The target was the phage head completion protein (GPL) from Desulfoluna, or possibly one domain of it: MPGFTGISNQIDPTAVVKNAPFWPDINLAEFQAAYRLPPDYSDGLLKDRLSLAMLWANGELKGFQHEQQQTGVQTLDEVPVDDGERLGGVHPKVMHYTRAVCCHAKALLLADYATLHRRNDAQADTMESPEAADRWRSESFAALSQIRESLSIMVEAL

The starting design was an 86-residue minibinder: MKLSLKAKLKIYELANEYEDKLNEELEEKGIEPKPPLILIFFLEKNGEDDVPIQGEVDEKNKIARKLKKKYQKELKKEVKKLIKKQ

Structure prediction before any mutation:
């Protein structure tokens, strides 16, 4: 098909997972592209796992959120940073939050995918192994600590 | 001024390409690669963003950190070119 869009569009490029007001929404196409998720994952599954990861991350960052809101900050993007730390207008803590959520969601998907698809080996071959889930989960905690910049979070994660 | 979604997706493709180069070089040096450490999100923070990893210093960890910084720097240059063309 001339001019076809098959590379970019198993997922609506405008689809987002809505978050609680303080925290950023996450674009499904960005999640799929940045984390190399196979195209056979449905939008619903991706949305569900991102939502679970958001609940986890928001719970872990509840103290941080409260602290920021007491200073008048209404969204994570409004937390003060130097201009030189933004790349293309993206707030560094928003980047770390998105990374924490996406890594956590990918860990959940890896665990569920192997369980759900053991009967279909062809689909299992297109995915990282379930053992990789622990590495992705560890990276999600590392990303959270970048937001808090606290050693107590790192010790707790261990 | 925010990046378009199209530009973000291109940046993610570049980041994944550079992560592959990093992991290939780590494997050549006998160092086990770790997932997803060379995303755009680390371009400007500091080399100590991975400090939640243990504080023990050994030769393989030093090599891995230097290689990560090398590829993050190269990725940052390419991303800045891409943004400048916008």
């Amino acid at each position: 098909m001339p001019g076809f869009t098959g590379i970019s569009n198993q997922i609506d490029p405008t689809a987002v997972v809505k978050n609680a007001p303080f925290w950023p929404d996450i674009n499904l196409a960005e999640f799929q592209a940045a984390y190399r998720l196979p195209p056979d994952y449905s939008d619903g599954l991706l949305k569900d796992r991102l939502s679970l990861a958001m609940l986890w991350a928001n719970g872990e960052l509840k103290g941080f959120q409260h602290e920021q809101q007491q200073t008048g900050v209404q969204t994570l993007d409004e937390v003060p940073v130097d201009d030189g730390e933004r790349l293309g207008g993206v707030h560094p803590k928003v980047m770390h939050y998105t990374r924490a959520v996406c890594c956590h969601a990918k860990a959940l998907l890896l665990a569920d995918y192997a369980t759900l698809h053991r009967r279909n080996d062809a689909q299992a071959d297109t995915m990282e192994s379930p053992e990789a889930a622990d590495r992705w989960r560890s990276e999600s905690f590392a990303a959270l600590s970048q937001i808090r910049e606290s050693l107590s979070i790192m010790v707790e994660a261990l | 001024m925010k990046l378009s979604l199209k530009a973000k997706l291109k940046i993610y493709e570049l980041a994944n390409e550079y992560e592959d180069k990093l992991n290939e070089e780590l494997e050549e040096k006998g160092i086990e690669p770790k997932p997803p450490l060379i995303l755009i999100f680390f371009l400007e923070k500091n080399g100590e963003d991975d400090v939640p990893i243990q504080g023990e210093v050994d030769e393989k960890n030093k090599i891995a950190r230097k290689l990560k910084k090398k590829y993050q720097k190269e990725l940052k240059k390419e991303v800045k070119k891409l943004i400048k063309k916008q």

The site was largely helical, with several loops contributing. From the binder's first helix, Leu5, Lys8, Leu9 and Tyr12 gathered around target Glu30, while Asn16 and Asp20 engaged target Arg36. Binder Pro35 and Pro36, in the following loop, lay against target Arg135, Trp136 and Glu139. All structures and outcomes described here are model predictions, untested by experiment.

## Candidate 1: Leu3→Tyr and Tyr12→Gln

Binder Leu3 had rested on target Gly88, and binder Tyr12 had hydrogen-bonded to target Glu30 while packing against Glu30 and Ala34. The variant was predicted to underperform the parent sequence, the best design so far, and was set aside. It had no reliable pose. Losing the aromatic ring may have cost packing, but the two changes were not separated.

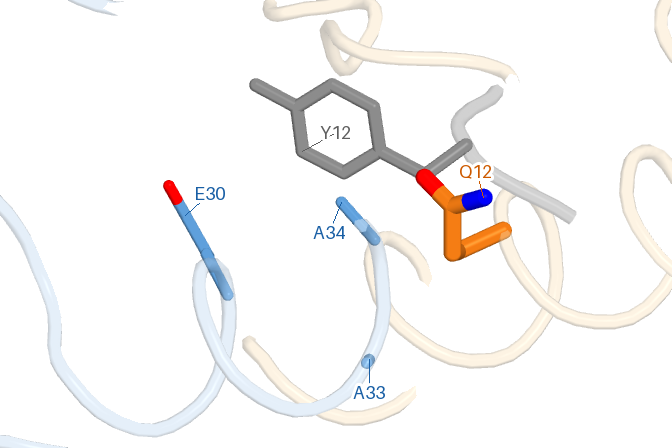
Tyr12→Gln beside target Glu30, Ala33 and Ala34, with the old side chain gray, the new one orange and target residues blue. Dashes in these pictures mark polar contacts in a single prediction; the description keeps to bonds found in a majority of the models.

## Candidate 2: Leu9→Ile and Leu37→Asn

Binder Leu9 had packed against target Glu30; binder Leu37, in a loop, had no consistent contact. The pair made for a better predicted binder and became the parent sequence.

In a shifted pose, Ile9 met target Ala33. Asn37 hydrogen-bonded to the backbone of target Ala34, bonded through its own backbone to Arg99 and touched Trp136. Binder Pro36 also gained a backbone bond to target Arg99, although binder Tyr12 lost its bond to Glu30. An amide can satisfy exposed backbone groups as leucine cannot, so the loop may have become better anchored, though Ile9 could share the credit.

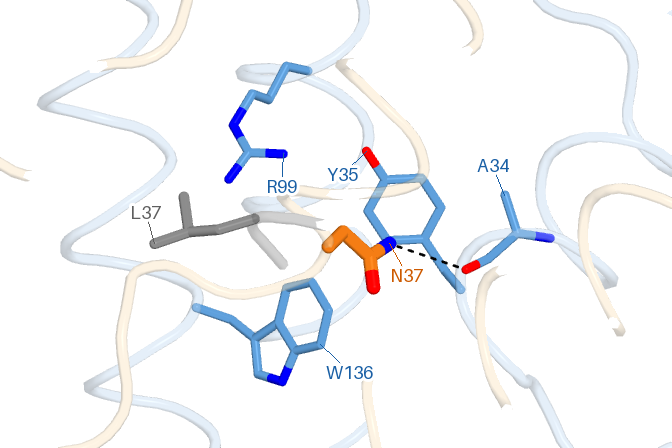
Leu37→Asn near target Ala34, Tyr35, Arg99 and Trp136, with the old binder laid onto the new pose.

## Candidate 3: Leu5→Thr and Asp50→Tyr

Binder Leu5 had lain against target Pro13 and Glu30, whereas binder Asp50 had no regular partner. These changes left predicted potency about equal, and the parent sequence was retained. Although the pose differed, Thr5 touched the same target residues and Tyr50 found no steady contact, consistent with little net effect.

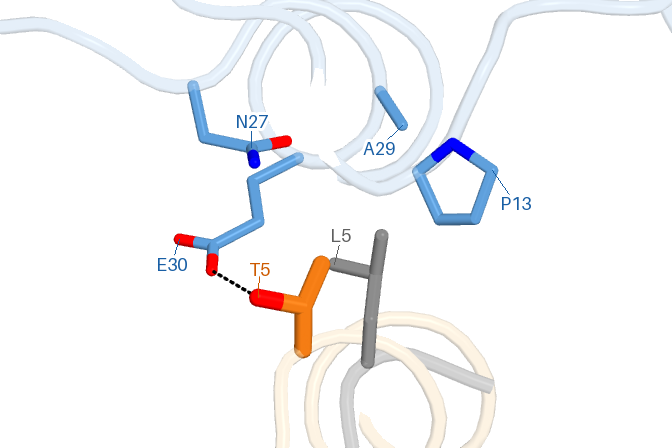
Leu5→Thr with target Pro13, Asn27, Ala29 and Glu30.

## Candidate 4: Phe41→Gln and Pro52→Ser

Binder Phe41, in the second helix, had packed against target His96 and Arg99; binder Pro52 sat in a loop without lasting target contact. The variant lost heavily on predicted affinity and was dropped. It could not be placed with confidence. Lost aromatic packing and a loosened loop were both possible causes.

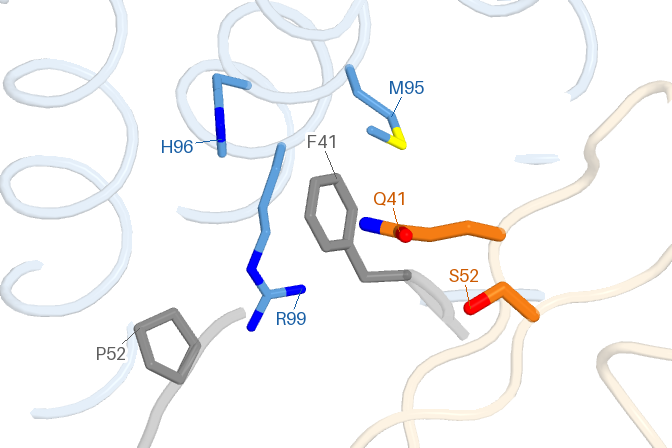
Phe41→Gln and Pro52→Ser, with target Met95, His96 and Arg99.

## Candidate 5: Lys45→Ala and Pro52→Ser

Binder Lys45 had only grazed target Leu87 and Met95, and binder Pro52 had no steady partner. With both changes applied, binding was expected to weaken, so neither was kept. The pose was uncertain. Ser52 was shared with the previous candidate and was therefore a suspect, though not yet isolated.

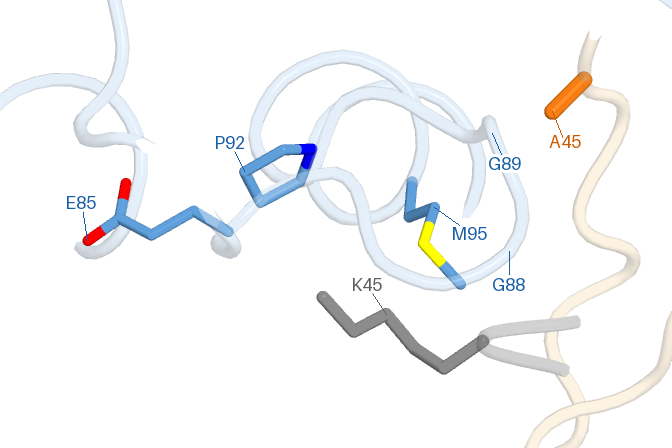
Lys45→Ala near target Glu85, Gly88, Gly89, Pro92 and Met95, with the variant laid onto the earlier pose.

## Candidate 6: Glu44→Lys and Lys45→Gln

In the second helix, binder Glu44 had brushed target Met95, and binder Lys45 had brushed Leu87 and Met95. The variant's modelled binding fell below that of the parent sequence, which stood. No dependable pose emerged, and such faint original contacts did not explain the loss.

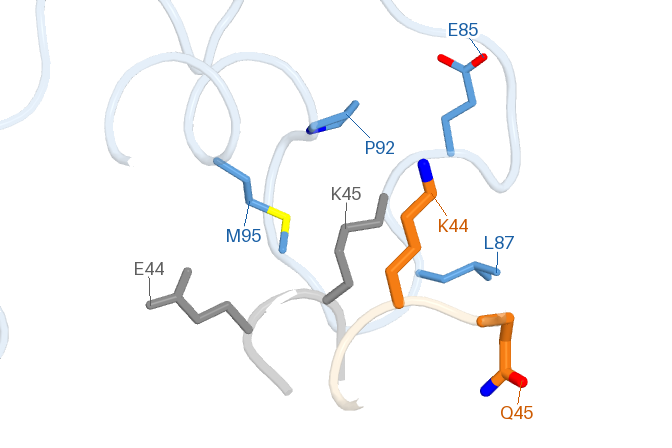
Glu44→Lys and Lys45→Gln near target Glu85, Leu87, Pro92 and Met95, with the variant laid onto the earlier pose.

## Candidate 7: Phe41→Gln

Here binder Phe41, which lay against target His96 and Arg99, was changed alone. This made for a far worse predicted binder, with no trustworthy pose, and was rejected. A phenyl ring offers a broad, flat surface to histidine and arginine side chains, which the smaller, flexible, polar glutamine probably could not replace.

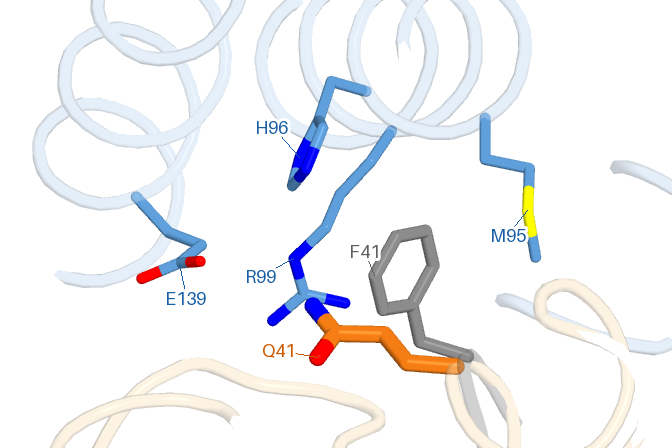
Phe41→Gln near target Met95, His96, Arg99 and Glu139, with the variant laid onto the earlier pose.

## Candidate 8: Pro52→Ser

Binder Pro52, which had no persistent contact with the target, was also changed alone. Serine rendered the binder far less potent in the prediction and was not kept. The pose was unresolved, and direct contacts offered no explanation. Because proline restricts the backbone, it may have held the loop in a shape that supported the interface.

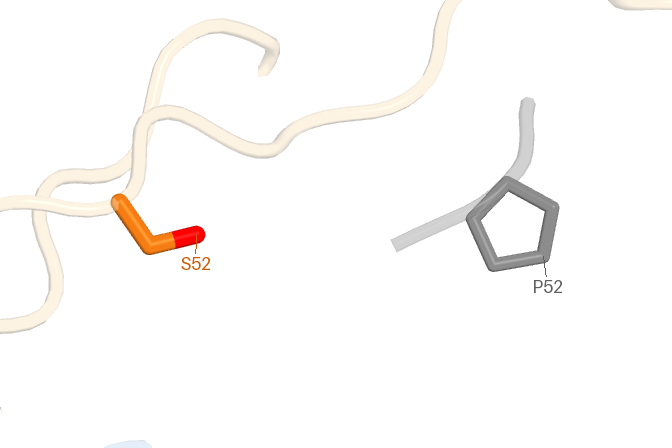
Pro52→Ser, with the variant laid onto the earlier pose and no target residue near enough to draw.

## Candidate 9: Leu5→Val and Lys45→Ala

Binder Leu5 had contacted target Pro13 and Glu30, while binder Lys45 had skimmed Leu87 and Met95. The variant won on predicted affinity and became the parent sequence.

The pose shifted, with Val5 against target Pro13 and Asn27, and Ala45 lightly touching Met95. Shorter side chains may have let the helices settle more comfortably, although neither change was isolated. The result also suggested that Ser52, rather than Ala45, had burdened candidate 5.

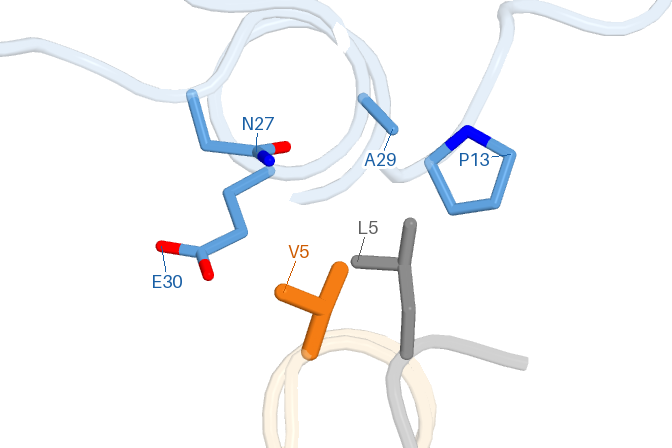
Leu5→Val with target Pro13, Asn27, Ala29 and Glu30.

## Candidate 10: Lys34→Gln

Binder Lys34, in the loop after the first helix, had no stable target contact. With glutamine there, binding was expected to strengthen, and the change was carried forward.

Gln34 likewise had no steady partner, but the pose shifted and binder Phe41 gained packing against target Met95. The benefit seemed indirect. Removing a positive charge from a loop that faced target Arg99 and Arg135 may have eased repulsion.

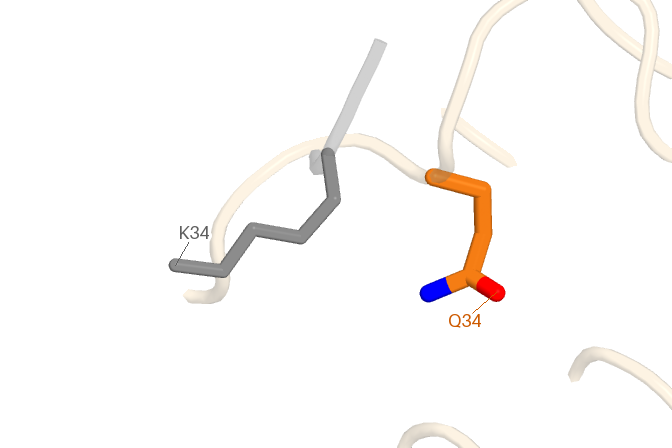
Lys34→Gln, with the old binder laid onto the new pose and no target residue near enough to draw.

## Candidate 11: Glu44→Asp and Ala45→Arg

Binder Glu44 and Ala45 both now rested on target Met95. The variant was predicted to underperform the parent sequence and was discarded.

Asp44 only grazed target Leu87 and Met95, while Arg45 packed against both. Binder Asn46 lost its hydrogen bond to the backbone of target Leu87. Bulky arginine may have crowded this nonpolar patch, or aspartate, a poor helix former, may have unsettled the helix end.

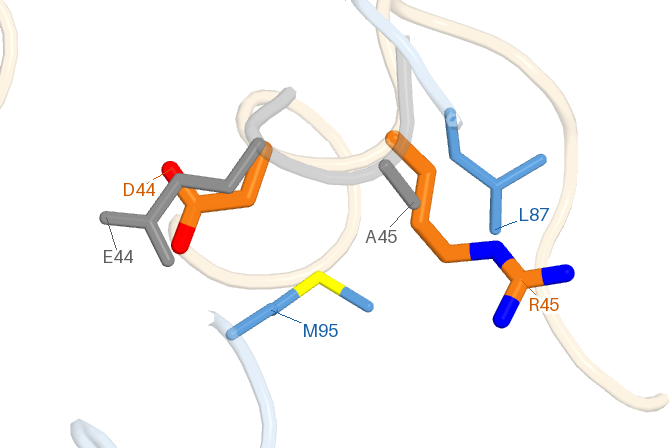
Glu44→Asp and Ala45→Arg with target Leu87 and Met95.

## Candidate 12: Pro52→Ser

This change was repeated in the newer parent sequence, where binder Pro52 still lacked a steady contact. It made for a much poorer predicted binder and was again dropped.

Ser52 found no partner, yet the pose moved. Binder Pro36 lost its bond to target Arg99 and its packing on Glu139, and binder Asn37 lost its bond to target Ala34. New contacts, including a salt bridge from binder Glu19 to target Arg36, apparently did not compensate. These distant losses supported a structural role for the proline.

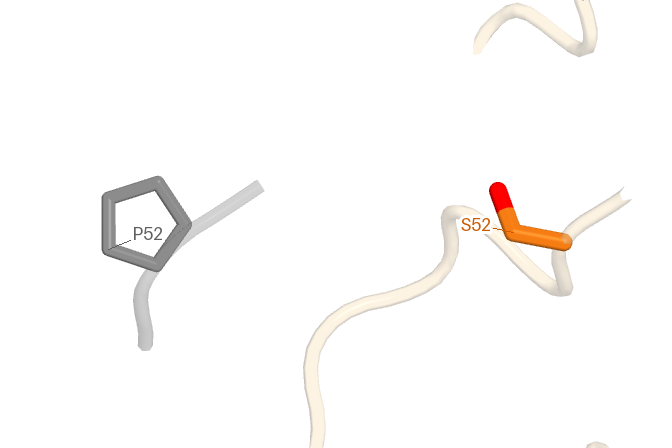
Pro52→Ser, with the old binder laid onto the new pose and no target residue near enough to draw.

## Candidate 13: Pro36→Trp and Asn37→Ile

Binder Pro36 had packed against target Trp136 and Glu139 and bonded through its backbone to Arg99; binder Asn37 had bonded to the backbone of target Ala34. The changes lowered predicted potency and were not retained.

Trp36 touched and hydrogen-bonded to target Glu139, but Ile37, whose side chain cannot hydrogen-bond, had no steady contact. As the pose shifted, binder Ile40 left target Ala34, and binder Phe41 and Ala45 left Met95. The original loop pair probably helped position the second helix.

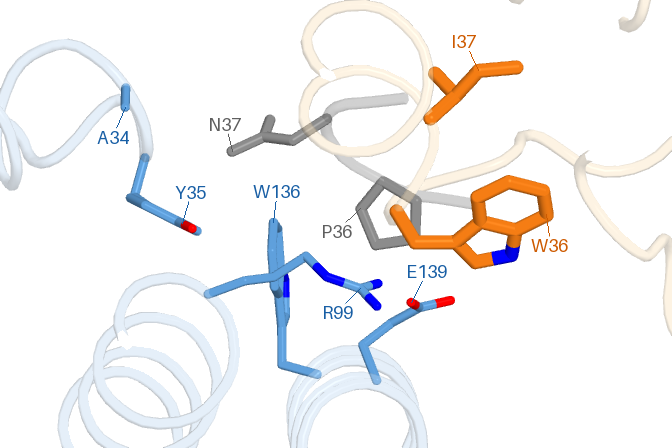
Pro36→Trp and Asn37→Ile with target Ala34, Tyr35, Arg99, Trp136 and Glu139.

## Candidate 14: Glu48→Lys and Asp50→Tyr

Neither binder Glu48 nor Asp50, in the loop after the second helix, had touched the target consistently. The variant came out ahead on predicted affinity and became the parent sequence.

Lys48 formed a salt bridge with target Glu85 and packed against Leu87, while Tyr50 covered Leu87, Met95 and His96. Binder Asn46 gained contact with target Gly88 but lost its bond to Leu87, and binder Glu44 left Met95. Complementary charge and aromatic packing plausibly outweighed those losses. Tyr50 had found no partner in candidate 3, so its contribution may have depended on Lys48 or on the intervening changes.

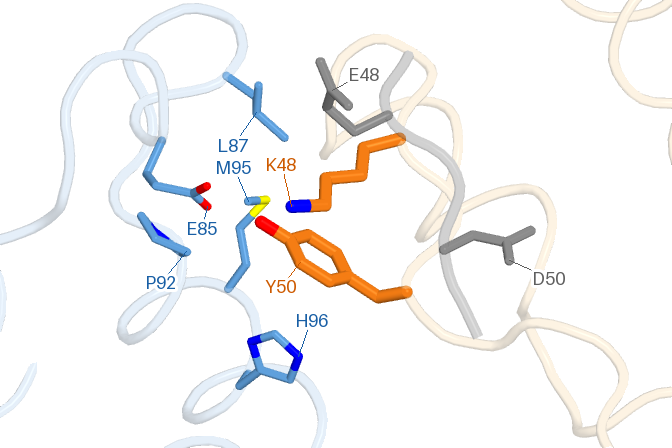
Glu48→Lys and Asp50→Tyr with target Glu85, Leu87, Pro92, Met95 and His96.

## Candidate 15: Ile9→Met and Glu19→Tyr

Binder Ile9 had sat against target Ala29 and Ala33, and binder Glu19 had lightly met target Arg36. With these changes, binding was expected to weaken sharply, and the parent sequence stood. No convincing pose was obtained. The longer methionine may have fitted the shallow alanine surface poorly, or removing an acid near the arginine may have hurt.

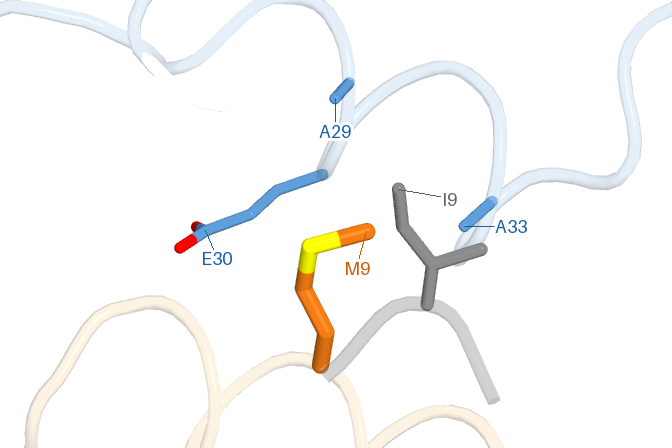
Ile9→Met with target Ala29, Glu30 and Ala33.

## Candidate 16: Val5→Thr and Ala7→Leu

Binder Val5 had packed against target Pro13 and Asn27; binder Ala7 had no regular contact. The variant's predicted binding fell far short of the parent sequence, and it was set aside.

Thr5 kept target Pro13 and hydrogen-bonded to Glu30, while Leu7 found no partner. The pose shifted, separating binder Pro36 from target Arg99 and Glu139, and binder Phe41 from His96. The new hydrogen bond may have drawn the binder out of register, but threonine had been tolerated in candidate 3, and Leu7 could equally have been responsible.

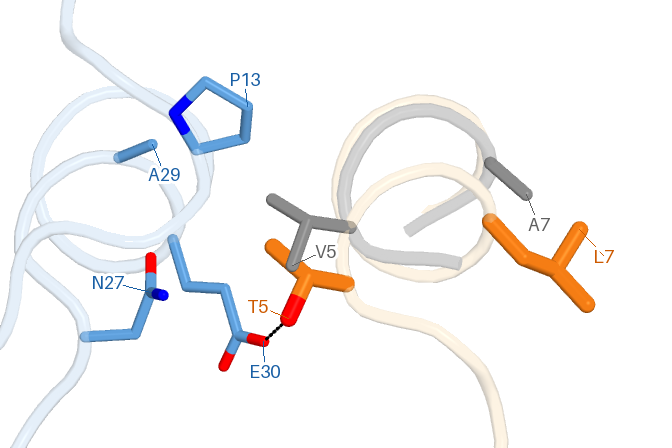
Val5→Thr and Ala7→Leu, with target Pro13, Asn27, Ala29 and Glu30.

## The resulting design

The best design overall was candidate 14: MKLSVKAKIKIYELANEYEDKLNEELEEKGIEPQPPNILIFFLEANGKDYVPIQGEVDEKNKIARKLKKKYQKELKKEVKKLIKKQ

It carried Leu5→Val, Leu9→Ile, Lys34→Gln, Leu37→Asn, Lys45→Ala, Glu48→Lys and Asp50→Tyr. It was predicted to bind far better than the starting design, through a confidently modelled interface.

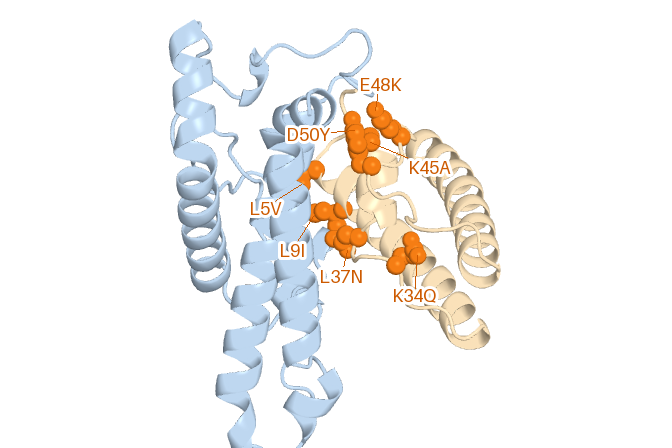
The whole final complex, with the target pale blue, the binder pale orange and side chains that differ from the start as orange spheres.

Along the first helix, the predictions favored compact hydrophobic residues at binder positions 5 and 9, facing target Pro13 and the Ala29–Ala33 surface. The best design also kept binder Tyr12 over target Ala33 and Ala34, Lys8 paired with target Glu30, and Asn16 and Asp20 engaging target Arg36. In the following loop, they favored neutral Gln34, whose backbone finally reached target Arg135, then Pro36 and Asn37 as anchors to target Arg99, Trp136 and Ala34.

Around target Leu87, Met95 and His96, the predictions favored aromatic residues at binder positions 41 and 50, a small residue at 45, and a positive charge at 48 opposite target Glu85. Many of these preferences came from paired changes. The clearest things to avoid, each isolated in a single change, were glutamine in place of binder Phe41 and serine in place of binder Pro52, a residue that mattered to predicted binding without any steady contact of its own.